Student: The target is an ABM domain-containing protein from the Bacteroidota/Chlorobiota group: MLIRIVRLTLEPARVAEFLRLFQESEDQIRAMPGCRFLELWQDADQPHVYCTHSHWDSADALNAYRRSALFGQVWPATKVLFAAPPVAFSVRPAVLPPAPGQI

The starting minibinder is: SEAEEERAFRKFEDGEESIDNIFMKIGQKAGTTKDKALSRAYKALFRSLHARMARRYANDPKVSKRLAIFRADYEFF

In silico complex, binder last:
Amino acid sequence: MLIRIVRLTLEPARVAEFLRLFQESEDQIRAMPGCRFLELWQDADQPHVYCTHSHWDSADALNAYRRSALFGQVWPATKVLFAAPPVAFSVRPAVLPPAPGQI
Amino acid sequence: SEAEEERAFRKFEDGEESIDNIFMKIGQKAGTTKDKALSRAYKALFRSLHARMARRYANDPKVSKRLAIFRADYEFF
């Protein structure tokens, strides 16, 4: 499982446009092969700052989405709404060592 | 192409299109066309025009801000 986080800083006056674009797109993104979860977060203090949180079966599934016609249509239109460059990264659940078995 | 790059650059210089619309349109063509060679050509146009505008407007903070937003690599973000 791969977890993708994208932090978006919108122009404050364009937040409503962003929310409509996300609403129009989210079911199509969830329908992409290997997408298991998609959620939109709002920053606790900055109402114009959002994160997308998504789960993918693999890096290959995420990369196939990023090459899709859906992404090609939606992402450039979303960037028009930004007030700053977006920040994005991928993570996996960490594998922790067993707790020390001292008793 | 060089001719497409020059036309896009002139449209911005002449005030006919915003920087956002120019790069959104090229990016959408690159991302939605099925022809792999044509898609690569649109990506090349995007990068070449972006680099040219970054050099031309290096001292313009409004243009540089928009260019920074559109700098993202199509394949990795």

Tutor: Every structure and binding outcome here is a computed prediction, plausible but not measured.

Student: What does Ile69Leu/Ala72Gly do to the binder?

Tutor: Computed binding goes down sharply. Ile69, in the binder's fourth helix, sits against target Lys79, Phe82, Ala83, Ala84 and Pro85, while binder Ala72 only grazes that lysine. The mutant has no reliable placement on the target. Leucine's different branching may fit poorly, or glycine may loosen the loop.

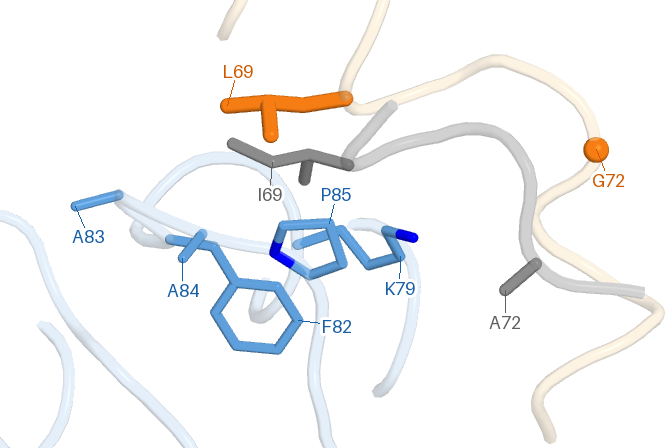
Ile69Leu/Ala72Gly beside target Lys79 and Phe82 to Pro85, with old side chains gray, new ones orange and target residues blue. Only one of the repeated predictions is pictured each time, with dashes for its possible hydrogen bonds; the description keeps to bonds found in a majority of the models.

Student: And Asp20Pro/Phe77Gly?

Tutor: This mutant is far less likely to bind, by the model. In the baseline, binder Asp20 touches target Val80, and binder Phe77 rests on target Trp75. The new contacts are uncertain, but proline could distort the second helix, and glycine removes an aromatic ring.

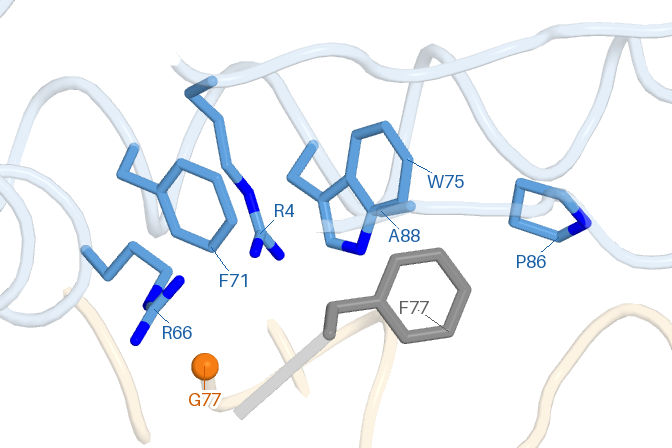
Phe77Gly, overlaid on the baseline pose, near target Arg66, Phe71 and Trp75.

Student: How does Met24Trp/Phe76Glu fare?

Tutor: Computed binding falls steeply. Binder Met24 lies across target Pro76, Ala77 and Val80, and binder Phe76 leans on target Arg66. No dependable complex emerges for the mutant. Tryptophan may be too bulky for that nonpolar patch, though the glutamate could also be responsible.

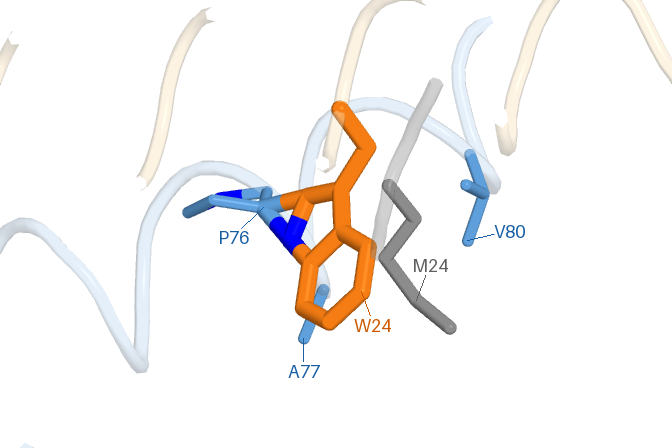
Met24Trp beside target Pro76, Ala77 and Val80.

Student: What about Ile69Thr/Glu75Tyr?

Tutor: By the model, it is much less likely to bind, and its position is unresolved. Threonine offers less nonpolar surface than isoleucine to the patch around target Phe82. Binder Glu75 only skims target Arg66, but I cannot rule out harm from the tyrosine.

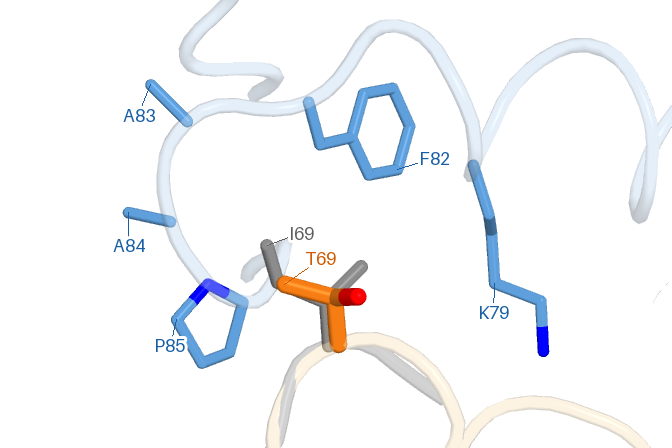
Ile69Thr, overlaid on the baseline pose, with target Lys79 and Phe82 to Pro85.

Student: What happens with Arg66Tyr/Phe77Trp?

Tutor: There is a large drop in computed binding. The binder's Arg66 forms a salt bridge with target Glu11 and hydrogen bonds to the target backbone at Val80 and Phe82. Tyrosine lacks the charge and multiple donors for that job, and tryptophan might crowd target Trp75. Without a trustworthy mutant pose, both explanations are inferences.

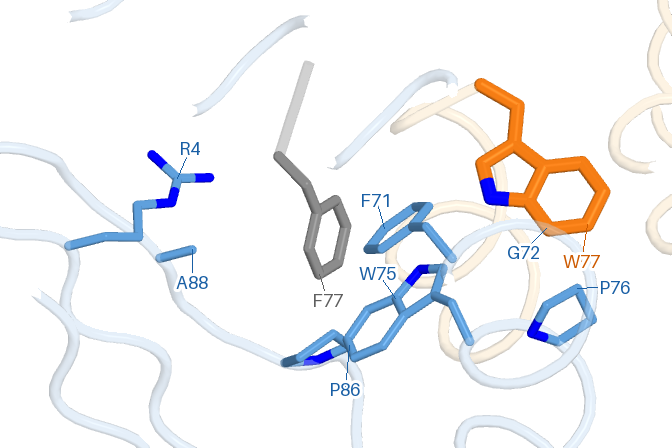
Phe77Trp, overlaid on the baseline pose, near target Phe71, Trp75 and Pro76.

Student: And Phe70Ile by itself?

Tutor: That replacement makes the design far less likely to bind, by the model. Binder Phe70 lies against target Lys79 and Val80, and with isoleucine the binder finds no convincing position. Both side chains are hydrophobic, so shape probably matters here, with a flat ring fitting better than a branched chain.

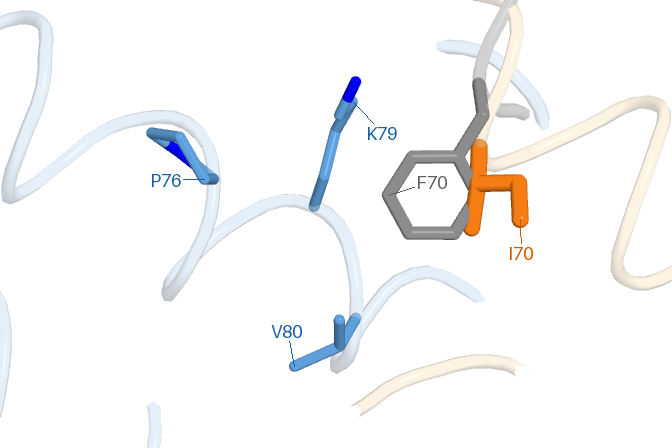
Phe70Ile beside target Pro76, Lys79 and Val80.

Student: What does Asp20Tyr/Phe70Asp give?

Tutor: Computed binding goes down a long way, with no clear docking arrangement. Both original binder residues touch target Val80. Tyrosine adds bulk there, and aspartate puts a charge where a ring meets nonpolar atoms. Either could be costly.

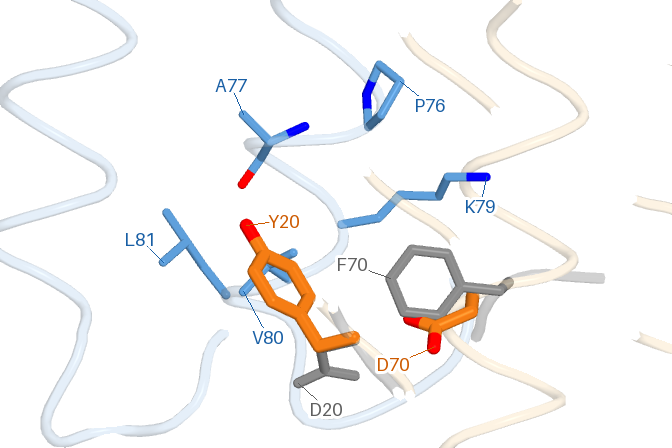
Asp20Tyr/Phe70Asp, overlaid on the baseline pose, near target Lys79, Val80 and Leu81.

Student: How about Gly31Leu/Ile69Leu?

Tutor: The model finds it much less likely to bind and cannot place it reliably. Binder Gly31 lightly touches target Arg67, Ser68, Ala69 and Gly72, perhaps leaving little room for a side chain. Both mutants with Ile69Leu fare badly, which casts suspicion on it, but neither isolates it.

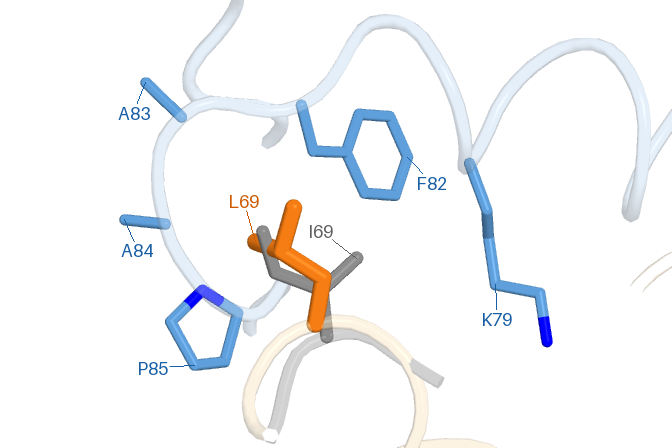
Ile69Leu with target Lys79 and Phe82 to Pro85.

Student: What is the effect of Gln28Glu?

Tutor: Computed binding drops heavily. Binder Gln28 hydrogen bonds to the backbone of target Gln73 and nestles against that residue and target Pro76. The mutant's contacts are uncertain. Glutamate has nearly the same shape, but it is charged and lacks the amide donor, so it probably cannot keep that bond.

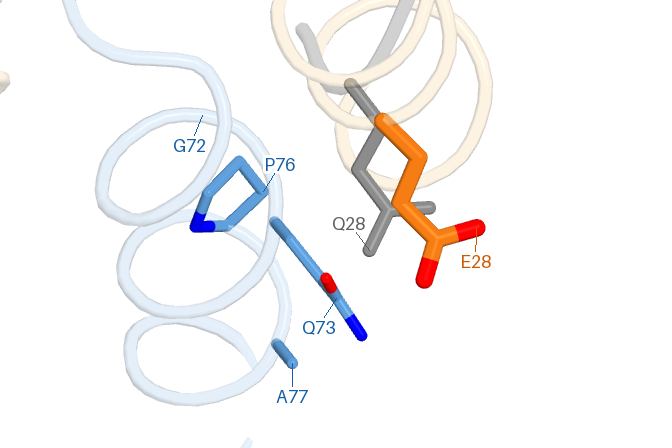
Gln28Glu beside target Gly72, Gln73, Pro76 and Ala77.

Student: And Phe46Tyr/Tyr74Asp?

Tutor: It is more likely to bind, by the model, and becomes the baseline. Neither original residue has a steady target contact. The new Tyr46, in the binder's third helix, just reaches target Lys79, possibly through its added hydroxyl, while binder Asp74 makes no lasting contact. Binder Lys65 also loses its salt bridge to target Glu11 and its contact with target Ala83, so the contacts do not clearly explain the gain.

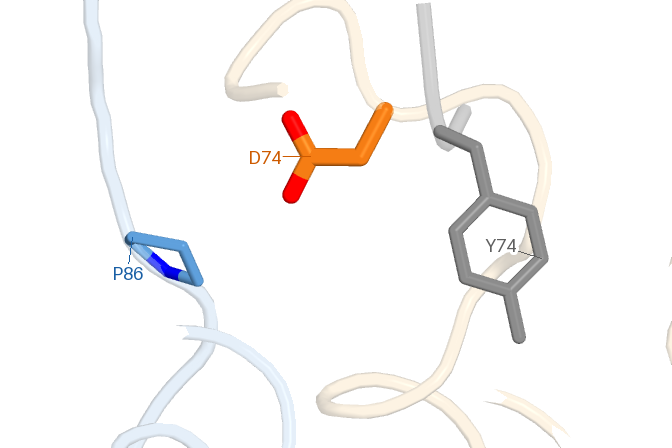
Tyr74Asp near target Pro86, with the old binder overlaid on the new pose.

Student: On that baseline, what does Ile69Tyr do?

Tutor: It sends computed binding far down, leaving no credible pose. Here the loss belongs to binder position 69 alone. The target surface from Phe82 to Pro85 seems to suit compact isoleucine much better than a long ring with a polar tip.

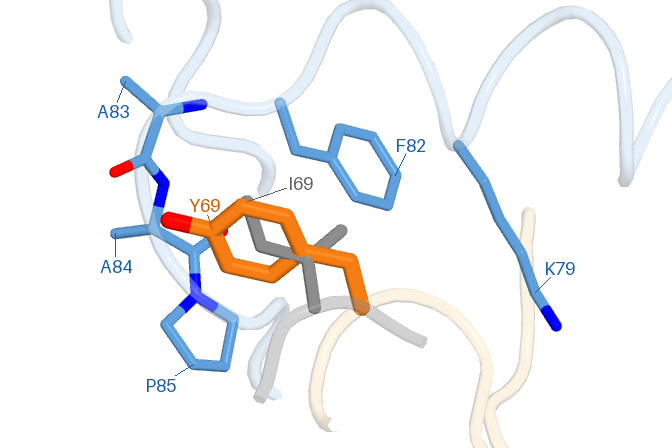
Ile69Tyr beside target Lys79 and Phe82 to Pro85.

Student: What about Asp14Arg/Phe70His?

Tutor: Computed binding goes up, and both replacements are carried forward. Binder His70 keeps the contacts with target Lys79 and Val80, consistent with a preference for a flat ring. Binder Lys65 regains its contacts with target Glu11 and Ala83 and adds a hydrogen bond to that alanine's backbone. Binder Arg14 has no steady target contact but could act indirectly, so histidine cannot take sole credit.

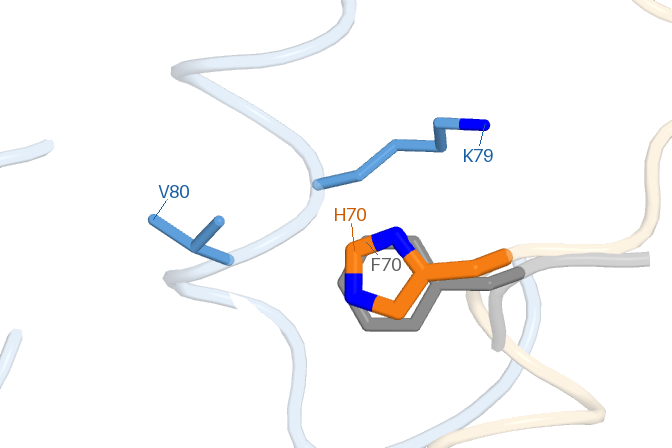
Phe70His with target Lys79 and Val80.

Student: How does Gln28Asp compare with this baseline?

Tutor: By the model, it is far less likely to bind, with no settled position on the target. Aspartate, like glutamate, lacks a donor for the backbone of target Gln73, and it is also shorter. Together the two acids suggest that this site favors a neutral amide.

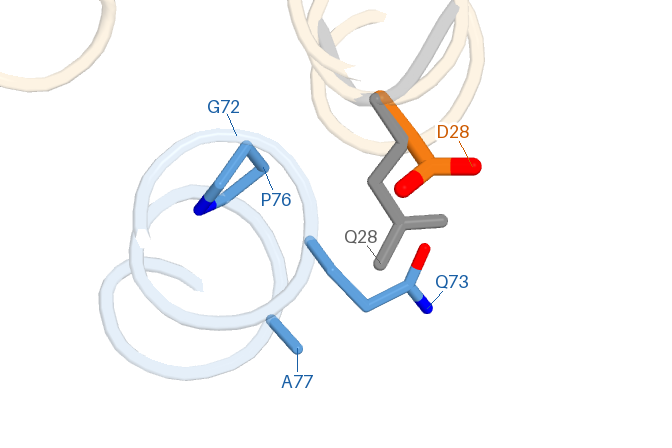
Gln28Asp, overlaid on the baseline pose, near target Gln73 and Pro76.

Student: And Ala68Val/Ile69Gln?

Tutor: Computed binding goes down greatly. Binder Val68 meets target Pro85 more fully than alanine does, but binder Gln69 retains only target Phe82 and Ala84, giving up Lys79, Ala83 and Pro85. Binder Thr32 also loses target Gly72, and binder Lys65 loses its hold on target Ala83. A polar side chain on this largely nonpolar patch is a likely cause, though valine may contribute.

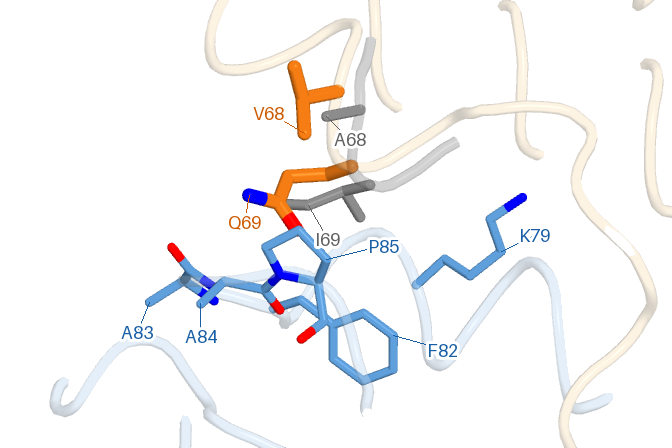
Ala68Val/Ile69Gln beside target Lys79 and Phe82 to Pro85.

Student: What does Glu2Ser change?

Tutor: The design is more likely to bind, by the model, so Ser2 joins the baseline. Neither residue at this position in the binder's first helix makes steady contact with the target, so the contacts do not explain the gain.

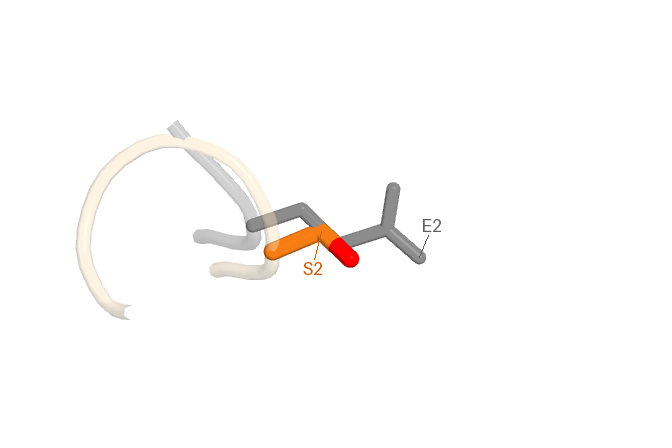
Glu2Ser, with no target residue close enough to be drawn.

Student: What happens with Met24Tyr/Gly31Asn?

Tutor: Computed binding falls sharply, and the baseline stays. Binder Tyr24 keeps target Pro76 but loses Ala77 and Val80, and binder Asn31 lacks even glycine's light contacts. Binder Gln28 also comes off target Pro76, and binder Thr32 off target Gly72 and Gln73. Either larger side chain may be unseating the second helix.

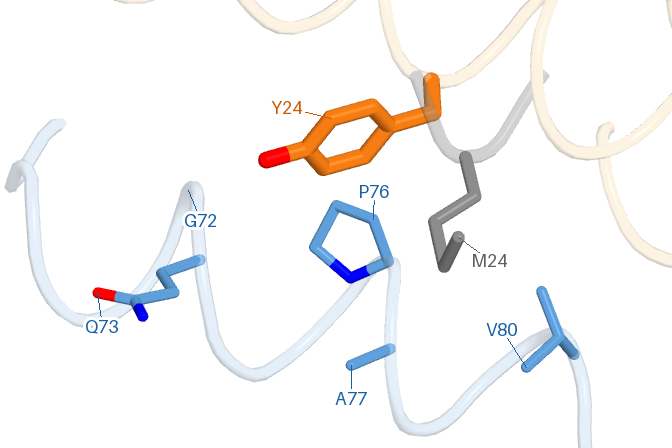
Met24Tyr near target Gln73, Pro76, Ala77 and Val80.

Student: Which design ranks highest overall?

Tutor: The one with Glu2Ser/Asp14Arg/Phe46Tyr/Phe70His/Tyr74Asp. By the model, it is far more likely to bind than the start, and its interface is confidently predicted. Its sequence is: SSAEEERAFRKFERGEESIDNIFMKIGQKAGTTKDKALSRAYKALYRSLHARMARRYANDPKVSKRLAIHRADDEFF

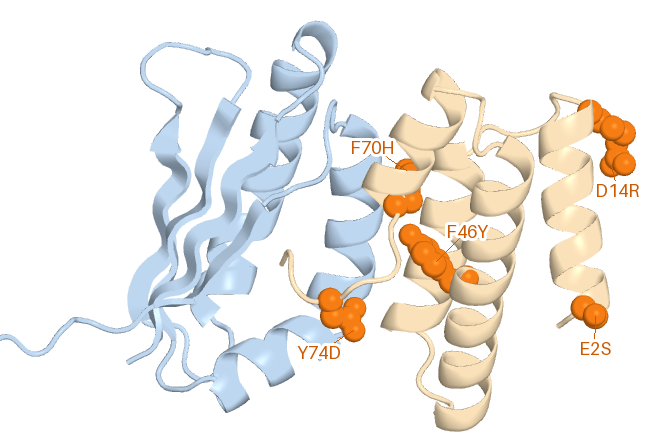
The whole final complex, with the target pale blue, the binder pale orange and side chains that differ from the start as orange spheres.

Student: So what does this target want from a binder?

Tutor: The predictions favor two binder helices covering the target from Gly72 to Pro85. On the second helix, they favor flexible, nonpolar Met24 over target Pro76, Ala77 and Val80, and the Gln28 amide at the backbone of target Gln73, flanked by binder Asp20 and Thr32. On the fourth, they favor compact Ile69, a flat ring at position 70, and positively charged Lys65 and Arg66 facing target Glu11.

In the final design, binder Tyr46 also hydrogen bonds to target Lys79, and binder Phe76 rests on target Ala88.

The clearest things to avoid in the binder are acids at 28, tyrosine at 69 and isoleucine at 70. Paired replacements also argue, less directly, against bulky rings at 24, larger residues at 31, other substitutes for Ile69 and losing the binder's Arg66.